# Side-chain changes in a nanobody designed against a pathogenicity locus protein

Target, a Terrabacteria group pathogenicity locus protein or one domain of it: MKSDLQVIPGIGKNMAQHLINAGYPTVESLKKQDPEEIYLKDCVNMGEKVDRCALYVYRLAVHYANHDGVLPQDKQNWWDWKDN

Starting nanobody (VHH): QVKLEESGGGLVQAGGSLRLSCAASGRTSSIYMSGWFRQTPGKERELVAAILRSSNIGHYADSVKGRFTISRDNAKSTVYLQMNSLKPEDTAVYYCAAGEELMDFEYWGPGTQVTVSS

Folding the sequences together gives this model.
């Protein structure tokens, strides 16, 4: 079956492939994960610093996975997941 | 300031092992992450392994995965790279690097040469 990662807001085909390559092929696989570890793995896989917007998307994605697809009312978009 | 210094490089036959060490001194509590880069002449530095200071999880480039292991000893302010099953293509200058923020490597060691003979 194809990955269900693209159900997550902000995750398109390219970012879904980054997550699959990092060892996170499904929404389930993101549960209880640390978004900074995911981002670091993505960067190491790419051999360079990935745009920090990806980190914000991964913060959203992990929350999404941990909460059955429910996001906070004030954090519906990936840019709401910046470092303070 | 943080100062980094590598040790453990040298000449080794293909299939052999080396362990690199990176000792940090100065304000080492400010370090958030560490990594190992390598560079061959005429090519850009390549990130081969990275680890967060607070984590036991190493992350590796595909070219070294399963052969290299990054680890840390926070009490000694030292980061290690265990390199097993070395290949001639692993020949490079290896640089220890560290940063105070995620993926911002601001401190660098002078590098140590690793040469793998066939």
């Amino acid at each position: 079956m194809k990955s269900d990662l693209q159900v997550i807001p902000g995750i398109g085909k390219n970012m879904a492939q980054h997550l699959i390559n990092a060892g996170y092929p499904t929404v389930e696989s993101l549960k209880k994960q640390d978004p900074e570890e995911i981002y670091l793995k993505d960067c190491v896989n790419m051999g360079e610093k990935v745009d920090r917007c990806a980190l914000y998307v991964y913060r959203l994605a992990v929350h999404y996975a941990n909460h059955d697809g429910v996001l906070p009312q004030d954090k519906q978009n990936w840019w709401d997941w910046k470092d303070n | 300031q943080v100062k980094l210094e590598e040790s453990g490089g040298g000449l080794v036959q293909a299939g052999g092992s080396l362990r690199l060490s990176c000792a940090a001194s100065g304000r080492t509590s400010s370090i958030y992450m560490s990594g190992w880069f390598r560079q061959t002449p005429g090519k850009e530095r390549e990130l081969v392994a990275a680890i967060l200071r607070s984590s036991n999880i190493g992350h590796y480039a595909d070219s070294v995965k399963g052969r290299f292991t990054i680890s840390r000893d926070n009490a000694k302010s030292t980061v290690y790279l265990q390199m097993n099953s070395l290949k001639p293509e692993d020949t490079a200058v290896y640089y220890c690097a560290a940063g105070e923020e995620l993926m911002d490597f601001e401190y660098w060691g002078p590098g140590t040469q690793v040469t793998v003979s066939s």

The site comprises target residues Glu36, Glu37, Tyr39, Leu40, Lys41, Cys43, Val44, Arg52 and Leu55 in helices, and Asp34, Gly47, Glu48 and Lys49 in loops. It mixes hydrophobic side chains with charges of both signs. Numbering is sequential along each chain and follows no antibody scheme.

All structures and binding outcomes described here are computed, not measured. Each design is made from the best design so far, initially the starting nanobody, and compared with it.

## 1. S55G and L102F

When S55G and L102F are applied, predicted binding weakens sharply. Beforehand, binder Ser55 in CDR2 hydrogen-bonds to target Glu37. Binder Leu102 in CDR3 rests against target Glu36, Tyr39 and Leu55, and its backbone hydrogen-bonds to Arg52. The variant has no reliable placement on the target. Glycine removes a hydroxyl and phenylalanine adds a rigid ring, and either could be responsible.

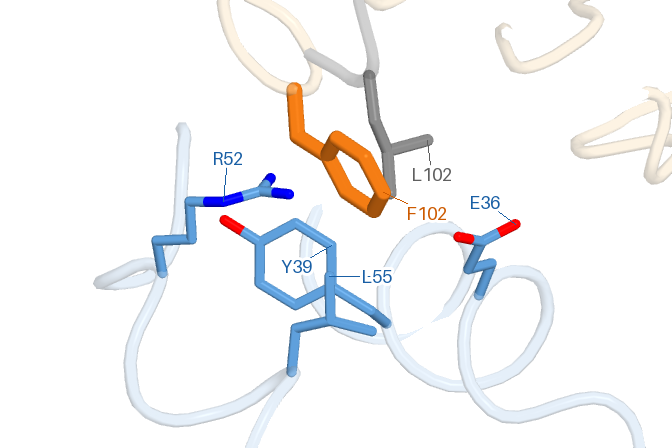
L102F (old side chain gray, new orange) is shown with target Glu36, Tyr39, Arg52 and Leu55 in blue. Here and below, any dashes link polar atoms that lie close in one sampled model; the text follows the consensus of the predictions, so the two can differ.

## 2. H59E and M103Q

Our calculations indicate that H59E with M103Q strongly disfavors complex formation. Binder His59 in CDR2 hydrogen-bonds to target Glu37 and also touches Leu40, Lys41 and Val44. Binder Met103 in CDR3 lies against target Tyr39, Leu40, Cys43 and Lys49. No dependable complex emerges after the changes. Glutamate may repel Glu37, while glutamine brings a polar amide to a largely nonpolar surface.

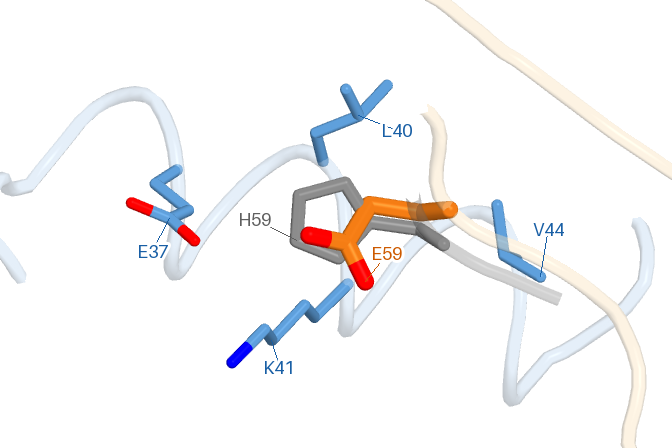
H59E is shown with target Glu37, Leu40, Lys41 and Val44.

## 3. I57T and H59Y

By the model's reckoning, the I57T/H59Y variant binds far more weakly than the best design so far. In CDR2, Ile57 touches target Glu37, whereas Thr57 makes no lasting contact. Tyr59 still meets target Glu37, Leu40 and Lys41 but lacks histidine's hydrogen bond and its Val44 contact. Binder Tyr32, Ala50 and Leu52 also lose contacts, and binder Glu44 approaches the like-charged target Glu48, suggesting that the whole interface shifts.

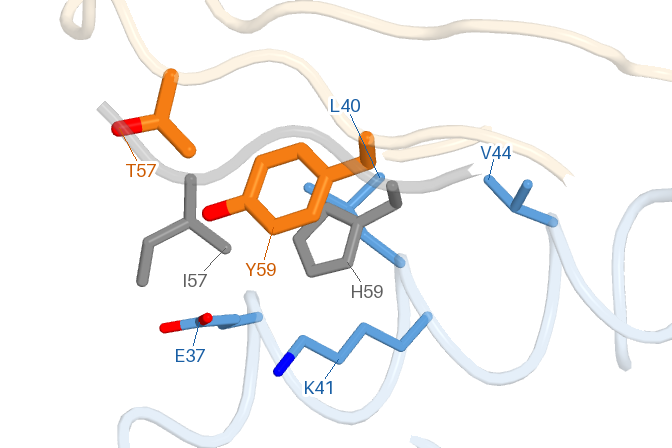
H59Y and I57T are shown with target Glu37, Leu40, Lys41 and Val44.

## 4. I57Y

I57Y leaves the nanobody a much weaker predicted binder. The isoleucine's contact with target Glu37 gives way to a complex that cannot be modelled with confidence. A large aromatic ring may not fit at this CDR2 position.

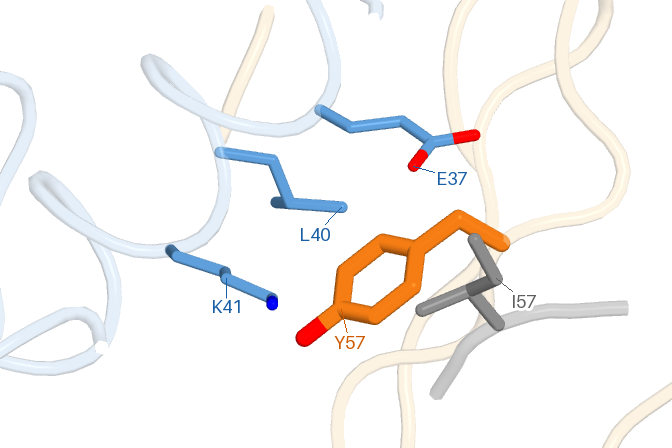
I57Y is shown with target Glu37, Leu40 and Lys41.

## 5. L52I

Here L52I lowers predicted binding. Binder Leu52 in CDR2 touches target Glu37 and Leu40, but isoleucine reaches only Glu37, and binder Ile57 loses its own Glu37 contact. Moving the branch closer to the backbone appears to loosen packing in this version of the binder.

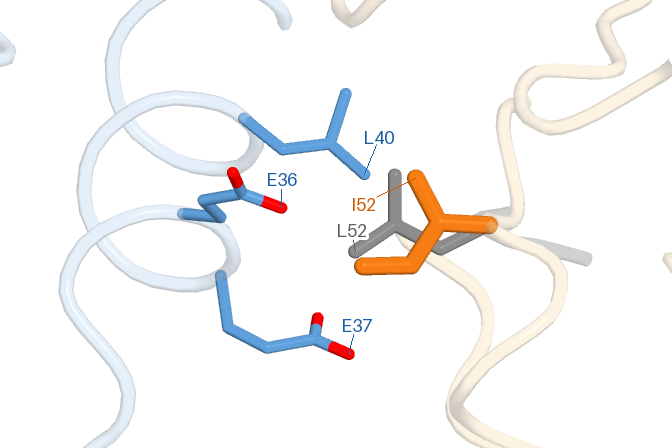
L52I is shown with target Glu36, Glu37 and Leu40.

## 6. A50L and S55D

For A50L with S55D, the prediction is a large loss of binding. In CDR2, Ala50 originally touches target Leu40 and Ser55 hydrogen-bonds to target Glu37. The variant finds no convincing position on the target. Aspartate could repel Glu37, and leucine needs more room than alanine, but this design cannot separate the two effects.

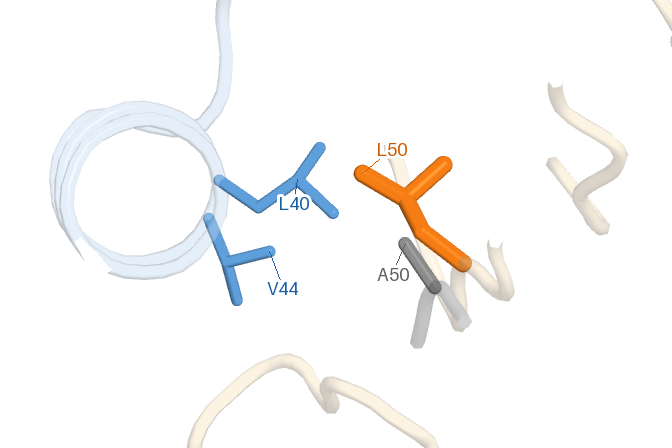
A50L is shown with target Leu40 and Val44.

## 7. Y32D

When Y32D is applied, the binder's hold on the target is expected to weaken. Tyr32 in CDR1 lies against target Glu36 and hydrogen-bonds to it, whereas aspartate merely places a second negative charge nearby. Binder Leu52 gains contact with Glu36, but Leu102 loses its backbone bond to target Arg52. Repulsion and the missing hydrogen bonds plausibly explain the decline.

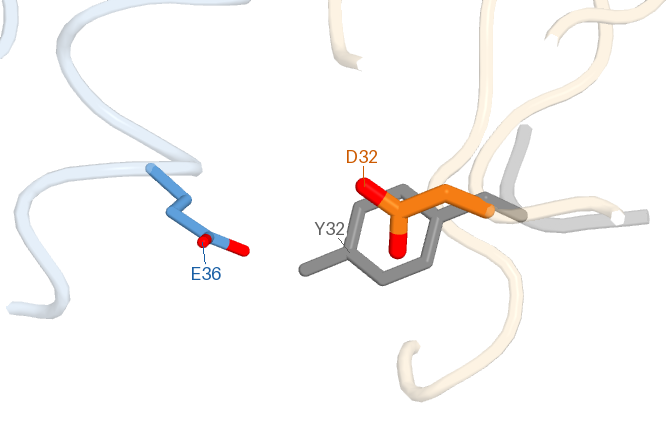
Y32D is shown with target Glu36.

## 8. L52G and I57M

The calculations indicate that L52G with I57M heavily disfavors the complex. Both original CDR2 side chains rest on target Glu37, and Leu52 also covers target Leu40. The variant's binding geometry is uncertain. Glycine may leave a gap and loosen the loop, although methionine could also contribute.

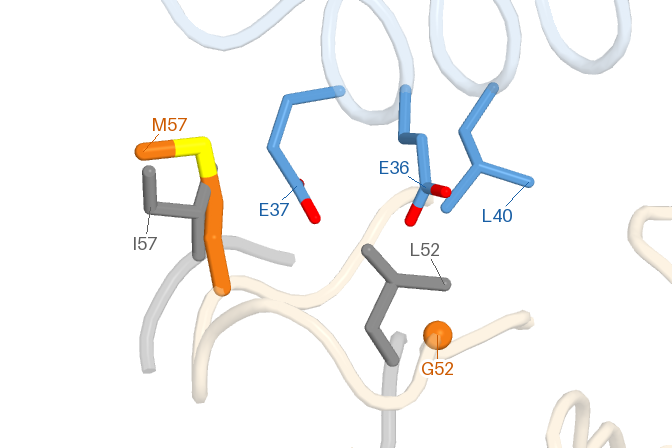
L52G and I57M are shown with target Glu36, Glu37 and Leu40.

## 9. Y32H and M33W

According to the model, the Y32H/M33W variant is a stronger binder than the best design so far. In CDR1, His32 preserves tyrosine's packing and hydrogen bond with target Glu36. Trp33 only grazes target Leu40, which methionine contacts more fully.

The gains lie elsewhere: binder framework Leu47 reaches target Gly47, Leu52 reaches target Glu36, and Phe105 reaches target Lys49. The pair may help by reshaping how the binder sits, though neither change can be credited alone. Both are carried forward.

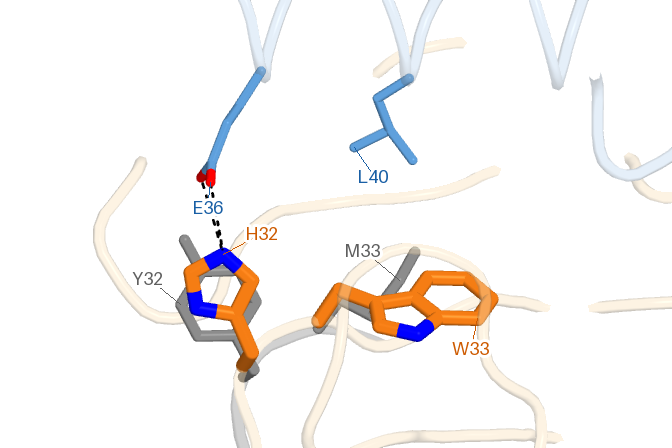
Y32H and M33W are shown with target Glu36 and Leu40.

## 10. A50V

A50V leaves predicted binding about the same. Like alanine, valine at this CDR2 position touches target Leu40. Binder Glu101 gains a salt bridge to target Arg52 and Leu102 reaches Leu40, while Phe105 leaves target Lys49. The extra bulk seems tolerated without clear benefit, so Ala50 stays.

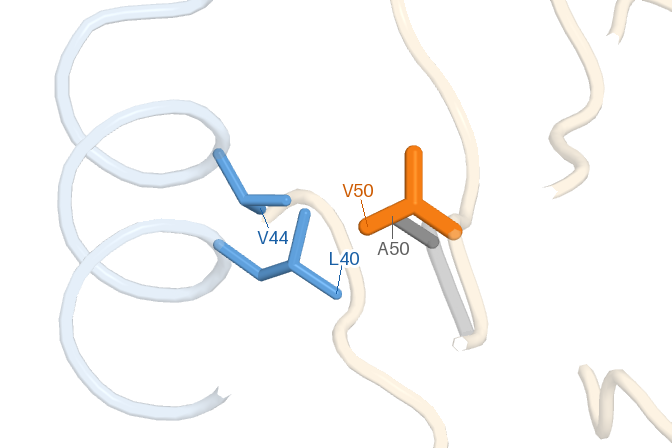
A50V is shown with target Leu40 and Val44.

## 11. H59Y

Here H59Y greatly lowers predicted binding. Histidine's hydrogen bond to target Glu37 and its contacts with Leu40, Lys41 and Val44 give way to an unreliable model of the complex. Together with design 3, this suggests that the longer tyrosine cannot reproduce histidine's combination of packing and hydrogen bonding.

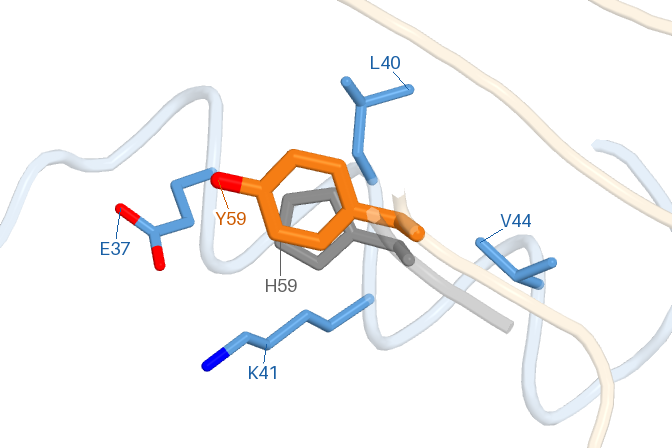
H59Y is shown with target Glu37, Leu40, Lys41 and Val44.

## 12. F105W

For F105W, the prediction is reduced binding. Phe105 in CDR3 touches target Lys49, and tryptophan extends this to Glu48. Binder Glu101 and Met103 also gain contacts with target Arg52. However, Met103 leaves target Leu40 and Cys43, and Leu102 loses its backbone bond to Arg52. The larger ring appears to pull CDR3 off the hydrophobic center of the site.

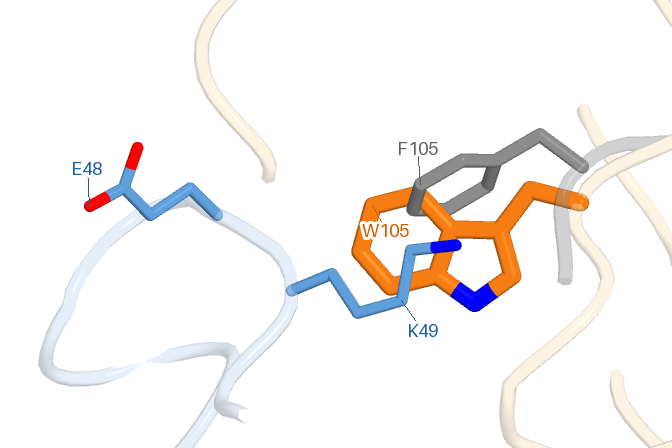
F105W is shown with target Glu48 and Lys49.

## 13. L52I

When L52I is applied to the binder carrying His32 and Trp33, predicted binding is essentially unchanged. Isoleucine retains leucine's contacts with target Glu36, Glu37 and Leu40, and binder Leu102 also reaches Leu40. In design 5 the same change loses Leu40, so its cost seems to depend on the surrounding residues. Leu52 stays.

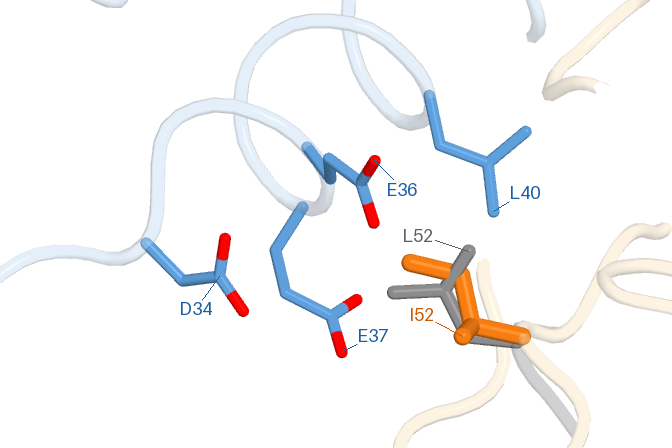
L52I is shown with target Asp34, Glu36, Glu37 and Leu40.

## 14. A50L

Our calculations indicate that A50L favors complex formation. Where alanine and valine touch only target Leu40, leucine also reaches Val44. Binder Glu101 gains a salt bridge to target Arg52, and Phe105 loses target Lys49. Both shifts also accompany the neutral A50V, so wider hydrophobic coverage is the likelier source of the gain.

This casts suspicion on S55D in design 6, although CDR1 also differs there. Leu50 is carried forward with His32 and Trp33.

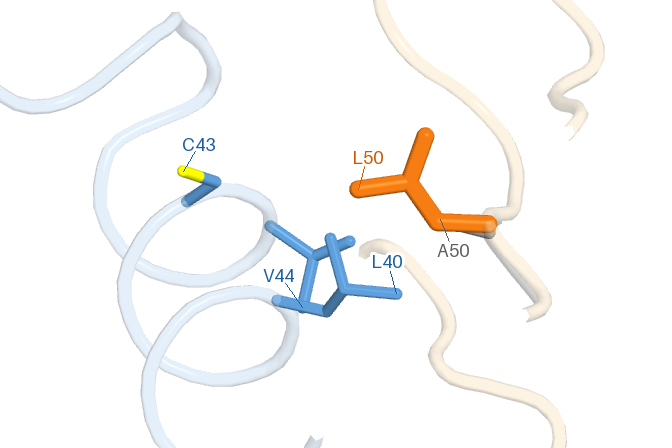
A50L is shown with target Leu40, Cys43 and Val44.

## 15. H32Y and L102W

By the model's estimate, the H32Y/L102W variant binds much less well than the best design so far. Binder His32 engages target Glu36, while Leu102 sits against target Glu36, Tyr39 and Leu55 with its backbone bonded to Arg52. The variant cannot be placed with any certainty. Both replacements are larger, and either might crowd the region around Glu36.

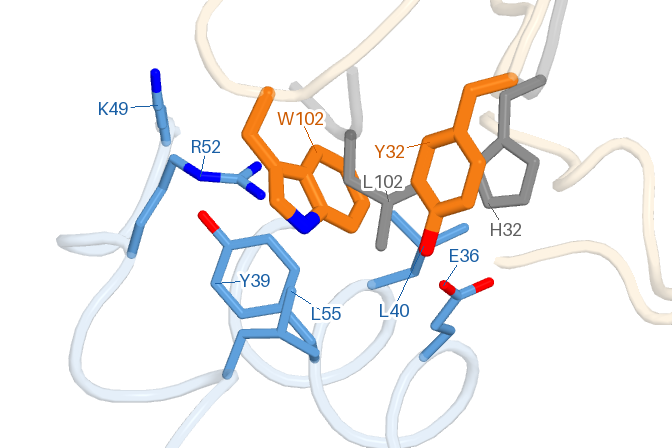
L102W and H32Y, laid onto the earlier design's pose, are shown with target Glu36, Tyr39, Leu40, Lys49, Arg52 and Leu55.

## 16. I57N

I57N leaves the nanobody an about equally good predicted binder. Asparagine only brushes target Glu37, so isoleucine's packing there seems dispensable. Given the result for tyrosine, modest size may matter more than hydrophobicity at this position. Ile57 stays.

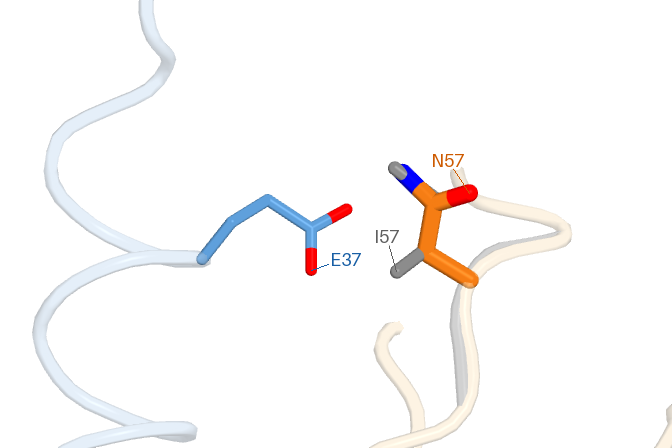
I57N is shown with target Glu37.

## 17. H32Y

Here H32Y alone sharply lowers predicted binding, enough to account for design 15 without L102W. Histidine's packing and hydrogen bond with target Glu36 give way to an ill-defined complex. Tyrosine makes those same contacts in the starting nanobody, so they do not explain the result. Perhaps it no longer fits once Trp33 and Leu50 are present.

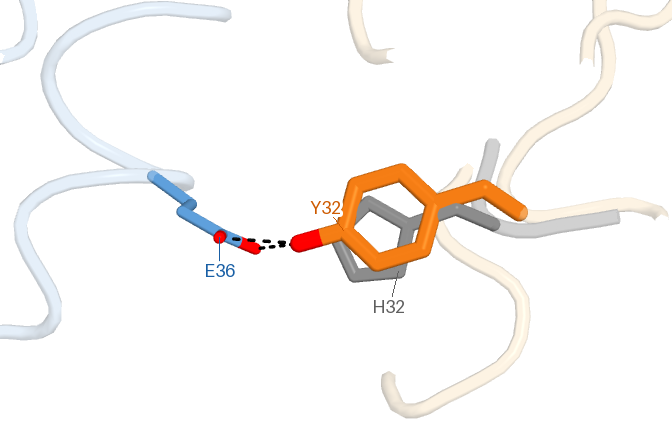
H32Y is shown with target Glu36.

## 18. S55P and M103D

For S55P with M103D, the prediction is a steep fall in binding, with no trustworthy binding arrangement. Proline removes the hydroxyl that bonds to target Glu37 and constrains CDR2. Aspartate puts a charge where methionine covers target Tyr39, Leu40, Cys43 and Lys49. Either could be responsible.

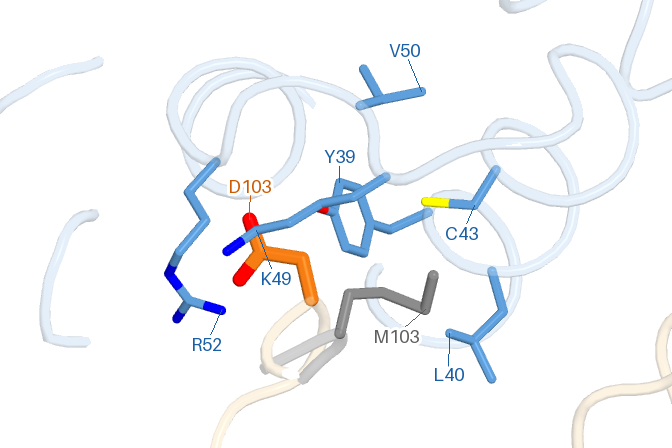
M103D, laid onto the earlier design's pose, is shown with target Tyr39, Leu40, Cys43, Lys49, Val50 and Arg52.

## The best design and what the target favors

Design 14, carrying Y32H, M33W and A50L, is the best overall. It is predicted to bind far better than the starting nanobody, and its interface is modelled with confidence.

Final sequence: QVKLEESGGGLVQAGGSLRLSCAASGRTSSIHWSGWFRQTPGKERELVALILRSSNIGHYADSVKGRFTISRDNAKSTVYLQMNSLKPEDTAVYYCAAGEELMDFEYWGPGTQVTVSS

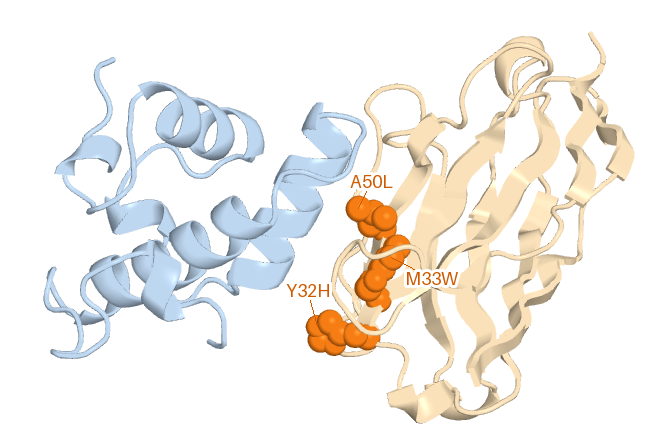
The final complex is shown with the target in pale blue, the binder in pale orange and side chains that differ from the start as orange spheres.

The predictions favor nonaromatic hydrophobic side chains over the center of the site. Binder Leu50 spans target Leu40 and Val44, supported by Leu47 and Leu52, while Leu102 and Met103 together cover target Tyr39, Leu40, Cys43 and Leu55.

The target's acidic residues suit compact hydrogen-bonding partners: binder His32, in the presence of Trp33, for Glu36, and Ser55 and His59 for Glu37. Its basic Arg52 and Lys49 form salt bridges with binder Glu101 and Asp104, respectively. Positions 55, 102 and 103 are changed only in pairs with others, so their individual requirements remain inferred.

The predictions argue against acidic side chains facing Glu36 or Glu37, tyrosine at binder position 57 or 59, tryptophan at 105, and tyrosine at 32 once Trp33 and Leu50 are in place. Added bulk is favored where it extends hydrophobic contact while preserving the surrounding hydrogen bonds.